# Mutating an antibody Fv against a BrnT family toxin

The target is a BrnT family toxin from Pseudomonadota.

Target sequence: MEFEWDENKRLKTLRERKIDFVDMIDLWDDPRRQEVRDLRNNYGEPRFQTIGQSKFNIYFVVYTERVYEDGAEVIRIISARRANKKEREMYENRTFSARIVS

Starting Fv, with its heavy (HC) and light (LC) chains each numbered sequentially: VH: EVQLVESGPALVKPTQTLTLTCSFSGFDEDDFGLYLSWIRQPPGKALEWLALIDDIIGDIYITYSSSLKTRLTISKDTSKSQVVLTMTNMDPVDTATYYCARALIDLQQGSVAFGLWGRGTLVTVSS VL: QPVLTQPPSASGTPGQRVTISCSGSSSYIGSGTISWYQQVPGTAPKLLIYGNSNRLSGVPDRFSGSKSATSASLAISGLQSEDEADYYCAAYDSSLSDPTVFGGGTKLTVL

Computed backbone of the complex, before any changes:
């Protein structure tokens, strides 16, 4: 599994939120990670939301999947923040994939 | 409480540019995204969707009504908690109550509906 | 002409069941999702039903929604005088150039 991102976006997120996209790779090793495909807009590529653990904290990450001609699957991290209280509850209760956004 | 309040001029002359502001409050900064639409209603007539803006952790998505897109511009001022709609070349047929509305989104079903509406602001276009 | 067609009016007496239809092309109704709004004259619309059949919290269970390939319906059972209002359907499909479209509205009179 390969990961990529916009480096300027990684540095901005690290500066402003103290979150490094490099550390968000840990979420894919979390057996309790949950995800949902985001169908709210026509982005031109599939968009996903995921919630999972890195070190001692729960994070919310927006990503897309790209499949290159050689069959390589790459996860592109678009944005990240710490999960809020409601999202941490959904992580613990395994209800993230069924949520209503209002 | 989460609230949306529209503001703008009550009277506009034909050919002028209308600028409307939707001020939003009660949203948690760390909450999941902002998805707002502008919707208008001429007196005694049906609702008409105009434009949307969605913002997820700084990723902005905008779409306009296909029939009005050359006249519309929507933007968000995060520092002021405001969304702004501009509509050029106003005409008397554009007389309507203008609403801003926030979406309710069921991600699993892929549905969008307007769960929270402002009170609306009447804009009259007349000489 | 609205892409979604609703009857311009409907009526019933207290206690009756009334249905309001919303018809359109399979590209909006068939592939999209339907929501329903109530509008009391002089006020903003209020969401009743989203995702074809889900009631918004606080909406009485006498309101229900359903959908087929080219048609959707709002049903109101146990009709009450406060149900007198305008009712709008809307379709949502992010793949279309206009992702949201509204029906022409139905004026419901309670006799």
């Amino acid at each position: 599994m390969e990961f990529e991102w916009d480096e300027n976006k990684r540095l901005k997120t690290l500066r402003e939120r103290k979150i490094d996209f490099v550390d968000m790779i840990d979420l894919w090793d979390d057996p309790r990670r949950q995800e949902v495909r985001d169908l709210r807009n026509n982005y031109g590529e599939p968009r996903f939301q995921t919630i999972g653990q890195s070190k001692f904290n729960i994070y919310f990450v927006v990503y897309t999947e790209r499949v290159y001609e050689d069959g390589a699957e790459v996860i592109r991290i678009i944005s990240a923040r710490r999960a809020n209280k409601k999202e941490r509850e959904m992580y613990e209760n395994r209800t993230f994939s069924a949520r209503i956004v209002s | 409480e989460v609230q949306l309040v529209e503001s703008g001029p009550a009277l506009v002359k034909p050919t002028q540019t209308l600028t409307l502001t939707c001020s939003f409050s009660g949203f948690d900064e760390d909450d999941f995204g902002l998805y707002l639409s502008w919707i208008r209603q001429p007196p005694g007539k049906a609702l008409e969707w105009l434009a949307l803006i969605d913002d997820i952790i700084g990723d902005i998505y905008i779409t306009y009504s296909s029939s009005l897109k050359t006249r519309l511009t929507i933007s968000k001022d995060t520092s002021k908690s405001q969304v702004v709609l501009t509509m050029t070349n106003m005409d008397p047929v554009d007389t309507a109550t203008y609403y801003c509305a926030r979406a309710l989104i069921d991600l699993q079903q892929g549905s969008v509906a307007f769960g929270l509406w402002g009170r609306g602001t009447l804009v009259t276009v007349s000489s | 002409q609205p892409v979604l067609t609703q009857p311009p009016s409907a009526s019933g007496t207290p206690g009756q069941r009334v249905t309001i239809s919303c018809s359109g092309s399979s590209s909006y109704i068939g592939s999209g999702t339907i929501s329903w709004y109530q509008q009391v004259p002089g006020t903003a619309p209020k969401l009743l039903i989203y995702g074809n059949s889900n009631r918004l919290s606080g909406v009485p269970d006498r309101f229900s929604g359903s959908k087929s390939a080219t048609s959707a319906s709002l049903a109101i059972s146990g009709l009450q005088s406060e149900d007198e209002a305008d009712y709008y359907c809307a379709a949502y499909d992010s793949s279309l150039s206009d992702p949201t479209v509204f029906g022409g509205g139905t004026k419901l009179t309670v006799l």

Every structure and binding outcome here is a computed prediction, with no measurement behind it.

## 1. HC D59S

HC Asp59, in CDR-H2, forms a salt bridge with the target's Lys9. With serine in its place, predicted affinity decreases sharply. The serine only grazes target Lys9, Arg47 and Ile78, so the likely cost is the loss of a negative charge beside basic side chains. The starting design remains the incumbent, the best so far and the base for the next candidate.

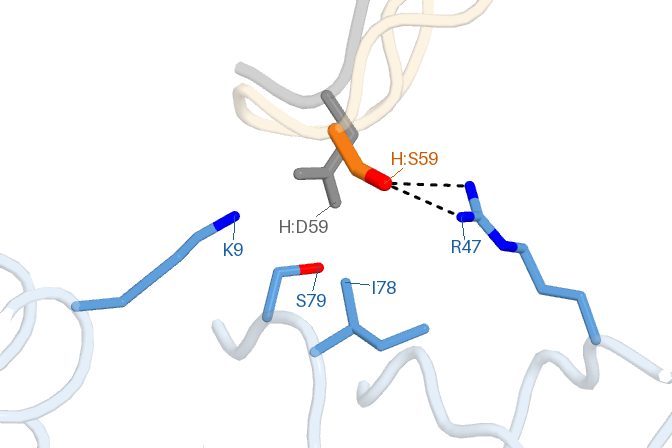
HC D59S near target Lys9, Arg47 and Ile78, with the old side chain gray, the new one orange and target residues blue. These views use one predicted model apiece and draw its polar contacts as dashes; the text goes by what most predictions agree on, which may be fewer bonds.

## 2. HC G58D

HC Gly58, next door in CDR-H2, has no stable contact with the target. The aspartate candidate is a better predicted binder and becomes the incumbent.

HC Asp58 forms salt bridges with target Lys12 and Arg17 and a backbone hydrogen bond to Lys9. These apparently outweigh any repulsion from the target's nearby Glu16. The neighbors adjust too: HC Asp59 switches from target Lys9 to Arg47, and HC Ile57 gains contact with target Arg17 and Ala80.

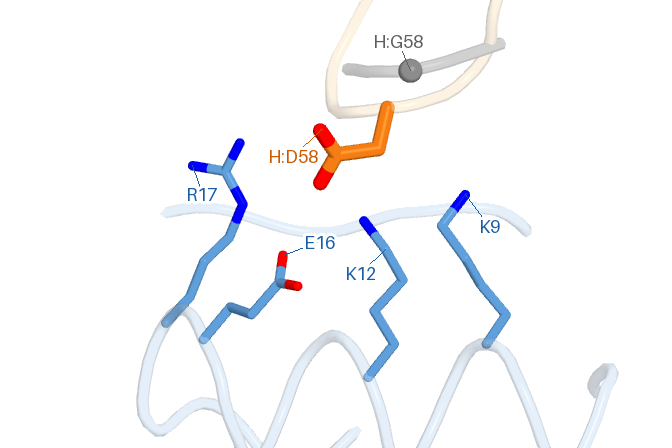
HC G58D with target Lys9, Lys12, Glu16 and Arg17.

## 3. HC D58Y/R102T/G110I

HC Asp58 holds the salt bridges just described. In CDR-H3, HC Arg102 hydrogen-bonds to the backbone of target Ser102, and HC Gly110 skims target Leu39 and Arg40. Mutating all three gives a far poorer predicted binder.

The tyrosine lies along the target from Lys9 to Arg17 and hydrogen-bonds to Glu16, but cannot form salt bridges. Neither new CDR-H3 residue makes steady contact. Lost charge pairing is a plausible cause, though the mutations cannot be judged separately.

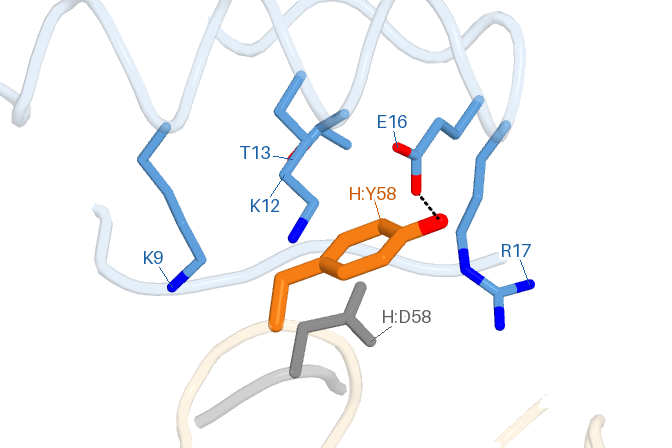
HC D58Y with target Lys9, Lys12, Thr13, Glu16 and Arg17.

## 4. HC Y35Q

HC Tyr35, in CDR-H1, only brushes target Arg40 and Asn41 in the incumbent. Glutamine leaves predicted affinity about the same, and the candidate is not kept. Its amide hydrogen-bonds to target Asn41, a gain that may just repay the cost of taking polar groups out of water.

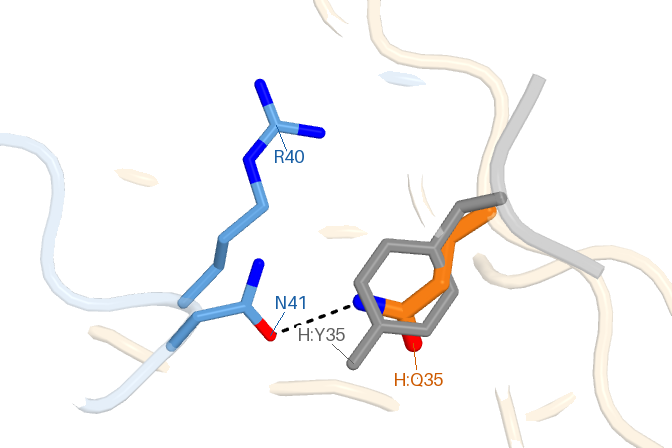
HC Y35Q with target Arg40 and Asn41.

## 5. HC G115D

HC Gly115, in CDR-H3, makes no lasting target contact. With aspartate there, predicted affinity is essentially unchanged, so the incumbent stands. The new side chain scarcely reaches target Ser102, while HC Arg102 loses its hydrogen bond to that residue and HC Ile105 gains packing against target Val101. Such small shifts may cancel out.

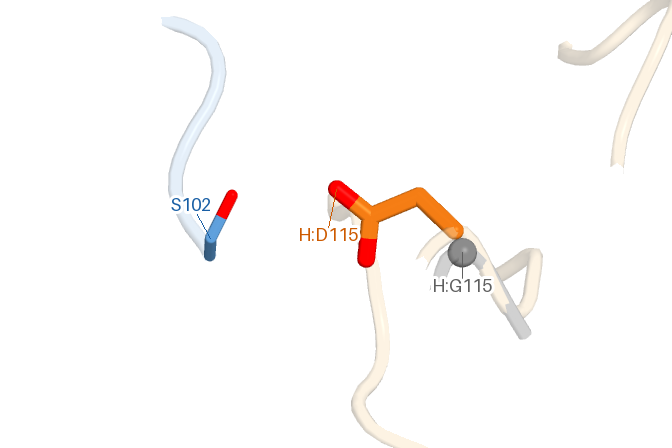
HC G115D with target Ser102.

## 6. HC D30M/D54Y/A103L

HC Asp30 (CDR-H1) contacts target Asn84 and Lys86. HC Asp54 (CDR-H2) has a salt bridge to target Arg40 and a hydrogen bond to Asn41, while HC Ala103 (CDR-H3) lightly touches target Val101 and Ser102. Predicted affinity decreases for this candidate.

The methionine makes backbone hydrogen bonds to target Arg81 and Asn84, and the leucine stays peripheral. HC Tyr54 rests against target Arg40 without the old polar bonds, and HC Tyr61 lets go of target Asn42. Disruption along this target loop is a reasonable suspect, but no mutation is isolated.

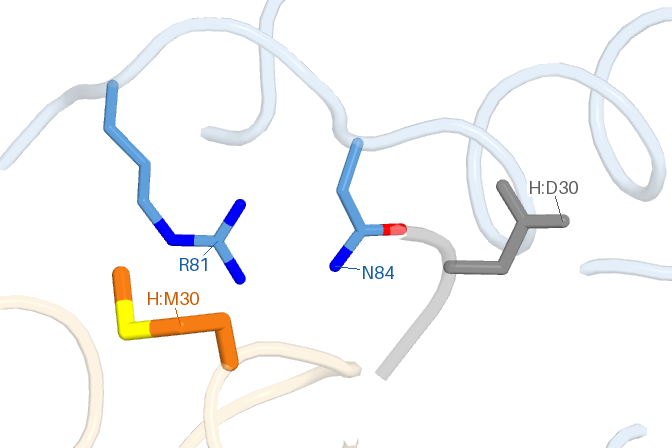
HC D30M with target Arg81 and Asn84, the old binder overlaid on the new pose.

## 7. HC D58G/Q108S/Q109R

This returns the salt-bridging HC Asp58 to glycine and alters CDR-H3. There, HC Gln108 touches target Val36 and hydrogen-bonds to the Ser97 backbone, and HC Gln109 has no steady partner. The result is a poorer predicted binder.

The glycine makes no stable contact, and the serine and arginine only graze the target around Leu39. Undoing candidate 2 could account for the decline, although the other mutations may contribute.

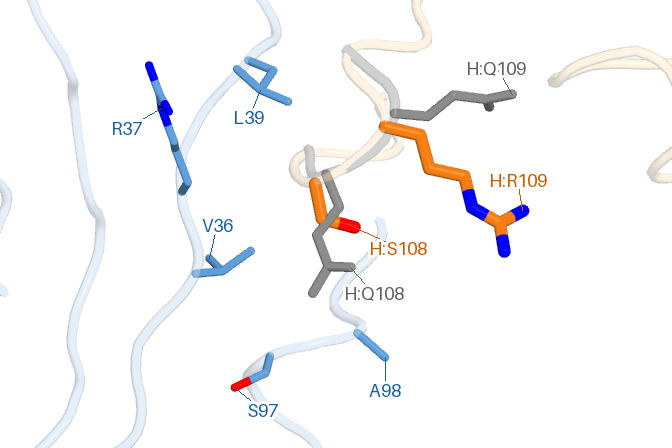
HC Q108S/Q109R with target Val36, Arg37, Leu39 and Ser97.

## 8. HC I57N

HC Ile57, in CDR-H2, sits against target Arg17, Phe60, Ser79, Ala80 and Arg81. Asparagine gives a comparable predicted binder, and isoleucine stays. The amide keeps much of the packing and hydrogen-bonds to target Ser79 and Arg81. This partly polar site seems to accept hydrogen bonds in exchange for hydrophobic contact.

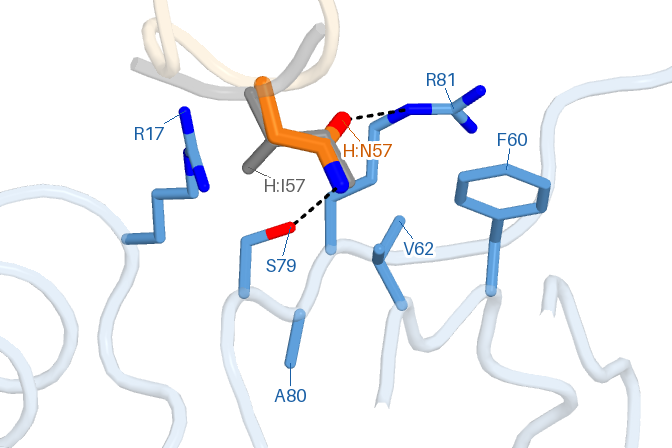
HC I57N with target Arg17, Phe60, Ser79 and Arg81.

## 9. HC D58W/Q108I and LC S94R

HC Asp58 pairs with target Lys12 and Arg17, HC Gln108 contacts target Val36 and Ser97, and LC Ser94 (CDR-L3) rests on target Asn41. With these replaced, predicted affinity decreases.

Each new residue finds target surface: tryptophan along Lys9 to Arg17, isoleucine at Ser97 and Ala98, and arginine along Leu39 to Asn41. However, the HC Asp58 salt bridges disappear, as does a backbone hydrogen bond between HC Leu107 and target Leu39. The added packing probably fails to cover those losses.

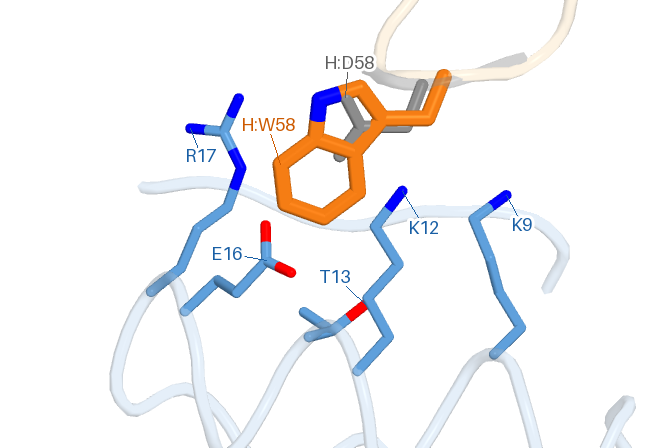
HC D58W with target Lys9, Lys12, Thr13 and Arg17.

## 10. HC Y61T

HC Tyr61, in CDR-H2, lies across target Asn41, Asn42 and Tyr43 and hydrogen-bonds to the Asn42 backbone. Threonine makes a much poorer predicted binder. It has no steady contact, and HC Asp54 also loses its hydrogen bond to target Asn41. The short side chain presumably cannot reach the loop that the ring covers.

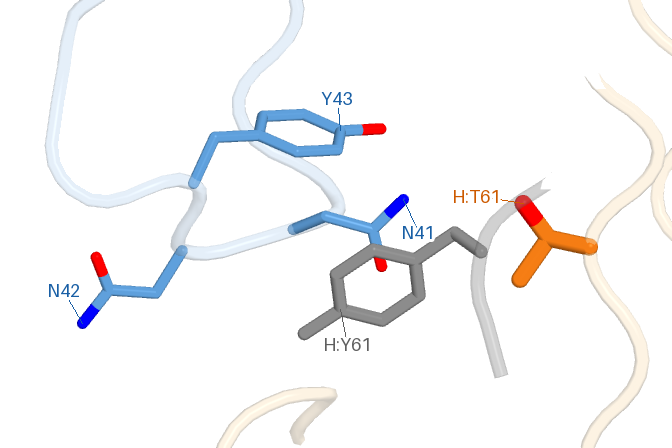
HC Y61T with target Asn41, Asn42 and Tyr43.

## 11. HC G33E/Y35Q/Q108E

HC Gly33, in CDR-H1, has no stable contact, HC Tyr35 brushes target Arg40 and Asn41, and HC Gln108 meets target Val36 and Ser97. Predicted affinity increases, and all three mutations join HC G58D in the incumbent.

HC Glu33 forms salt bridges with target Arg40 and Arg99, hydrogen-bonds to Gln49 and leans on Val101. HC Gln35 hydrogen-bonds to target Asn41, and HC Glu108 touches target Ala98. Since HC Y35Q alone makes little difference, the new salt bridges are the likeliest explanation, though HC G33E is not tested by itself.

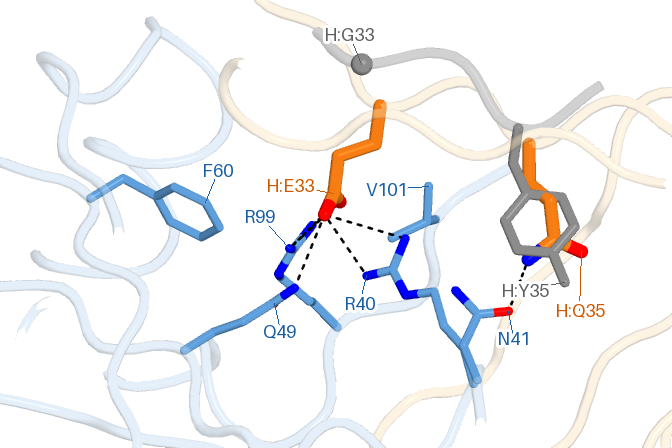
HC G33E/Y35Q with target Arg40, Asn41, Gln49, Arg99 and Val101.

## 12. HC D59W/Y61T and LC S94D

HC Asp59 pairs with target Arg47, HC Tyr61 covers target Asn41 to Tyr43, and LC Ser94 contacts target Asn41 and the Leu39 backbone. Predicted affinity decreases steeply. The candidate cannot be placed reliably on the target, so its contacts are unknown. The outcome does fit candidates 1 and 10, where replacing either HC residue alone is costly.

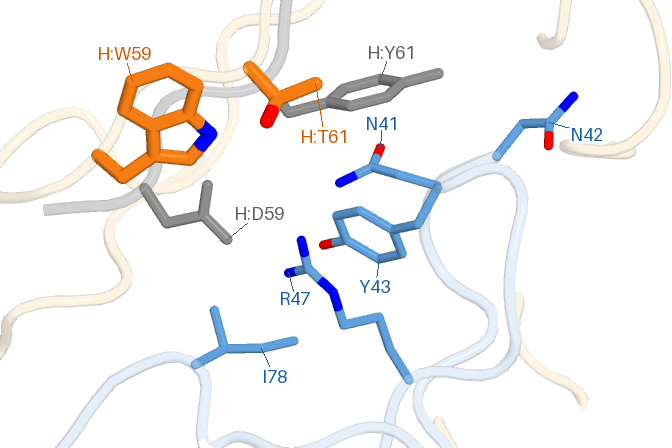
HC D59W/Y61T overlaid on the incumbent's pose, with target Asn41, Asn42, Tyr43 and Arg47.

## 13. HC E33Q/R102Y/V112Y

HC Glu33 bridges target Arg40 and Arg99, HC Arg102 hydrogen-bonds to target Ser102, and HC Val112 (CDR-H3) sits against target Arg40. This combination is a far poorer predicted binder.

HC Gln33 keeps only faint contact with the arginines. HC Tyr102 touches target Ser102 without the hydrogen bond, and HC Tyr112 hardly engages. Glutamine has nearly glutamate's shape, which suggests that charge matters here, but the tyrosines may share the blame.

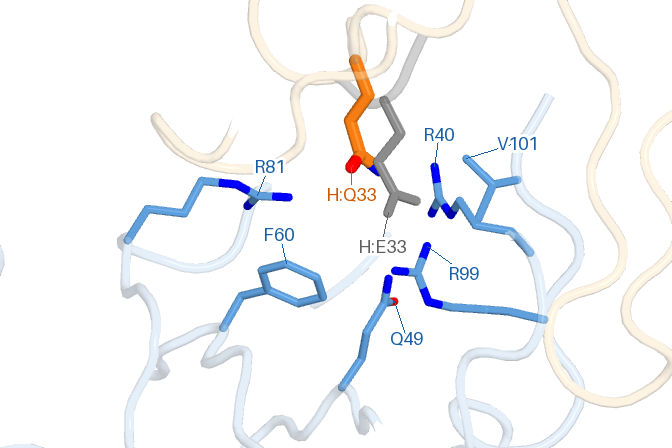
HC E33Q with target Arg40, Gln49, Arg81, Arg99 and Val101.

## 14. HC E29L/E33W and LC S94N

HC Glu29, in CDR-H1, touches target Asn84 and hydrogen-bonds to the Lys85 backbone. HC Glu33 pairs with the target's arginines, and LC Ser94 contacts target Leu39 and Asn41. A large decrease in predicted affinity follows.

The leucine loses hold of the target, and the tryptophan lies against target Arg40 and Val101 without salt bridges. LC Asn94 broadens its contact with the target's Leu39 to Asn42 loop, apparently not enough to offset the loss of the glutamates.

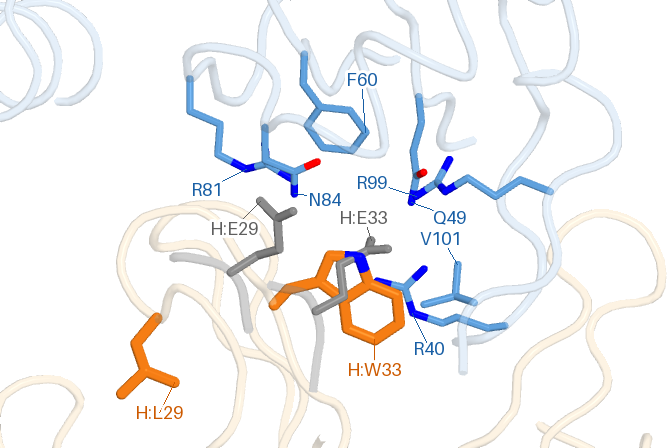
HC E29L/E33W with target Arg40, Asn84, Arg99 and Val101.

## 15. HC F114L/G115D and LC D93Q

HC Phe114 and HC Gly115 in CDR-H3, and LC Asp93 in CDR-L3, all lack steady target contacts. The candidate is a better predicted binder and takes over as incumbent.

Of the new residues, only HC Asp115 even grazes the target, at Ser102. HC Leu107 regains its backbone hydrogen bond with target Leu39, while HC Arg102 loses its bond to target Ser102. These contacts do not explain the gain. An effect on loop shape is possible, and HC G115D alone is neutral in the earlier background.

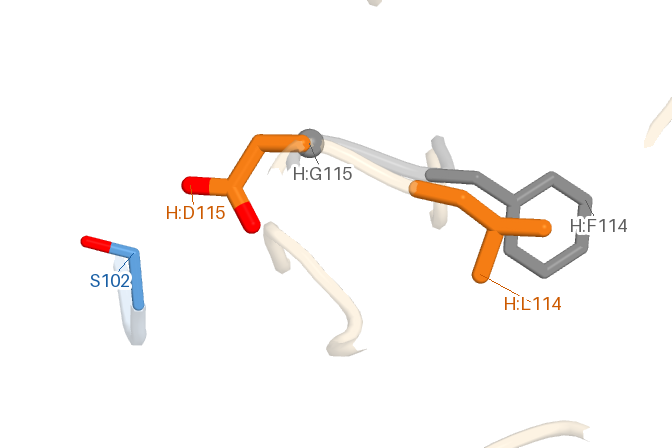
HC F114L/G115D with target Ser102.

## 16. HC E108L

HC Glu108 now only skims target Val36, Arg37, Leu39 and Ser97. Predicted affinity holds about level with leucine, and the incumbent stays. The leucine is similarly peripheral, which suggests that this position contributes little.

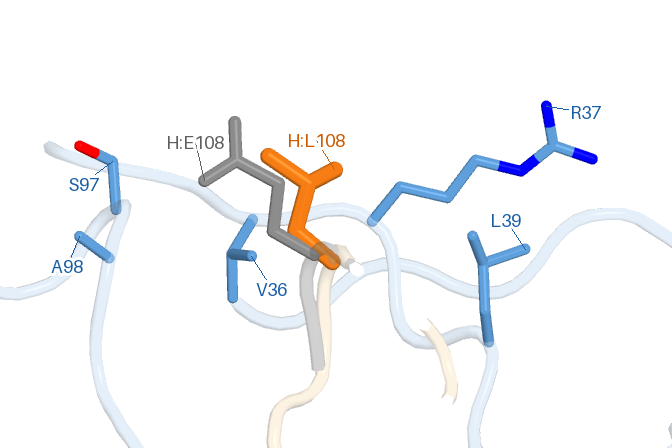
HC E108L with target Val36, Arg37, Leu39 and Ser97.

## The resulting design

Candidate 15 is the best overall and a far better predicted binder than the start, with a confidently modelled interface. It carries HC G33E/Y35Q/G58D/Q108E/F114L/G115D and LC D93Q.

Final sequence: VH: EVQLVESGPALVKPTQTLTLTCSFSGFDEDDFELQLSWIRQPPGKALEWLALIDDIIDDIYITYSSSLKTRLTISKDTSKSQVVLTMTNMDPVDTATYYCARALIDLEQGSVALDLWGRGTLVTVSS VL: QPVLTQPPSASGTPGQRVTISCSGSSSYIGSGTISWYQQVPGTAPKLLIYGNSNRLSGVPDRFSGSKSATSASLAISGLQSEDEADYYCAAYQSSLSDPTVFGGGTKLTVL

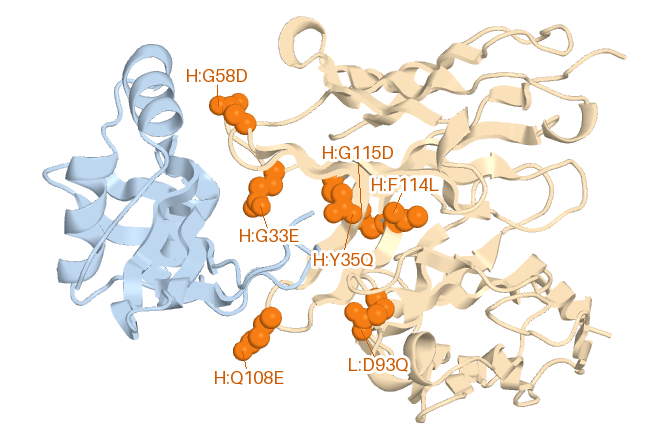
The final complex, with the target pale blue, the binder pale orange and side chains that differ from the start as orange spheres.

## What this target wants from a binder

Above all, the predictions favor acidic side chains facing the target's basic ones. In the final model, HC Glu33 pairs with target Arg40 and Arg99, HC Asp54 with Arg40, HC Asp31 and HC Asp58 with Arg17, and HC Asp59 with Arg47. Single mutations support HC positions 58 and 59, whereas the evidence for 33 and 54 comes from combinations, and 31 is untested.

They also favor tyrosine at HC 61, covering target Asn41 to Tyr43. HC Leu104, Ile105 and Leu107 supply hydrophobic packing, the latter two also making backbone hydrogen bonds to target Val101 and Leu39, and LC Tyr92 holds target Arg40. None of those four is mutated, so their role is inferred from the model.

There is more freedom at HC 35 (tyrosine or glutamine), HC 57 (isoleucine or asparagine) and HC 108 (glutamate or leucine). The predictions argue against shortening HC Tyr61, neutralizing the salt-bridging acids, or trading them for bulky aromatics, even where the ring finds surface to lie on.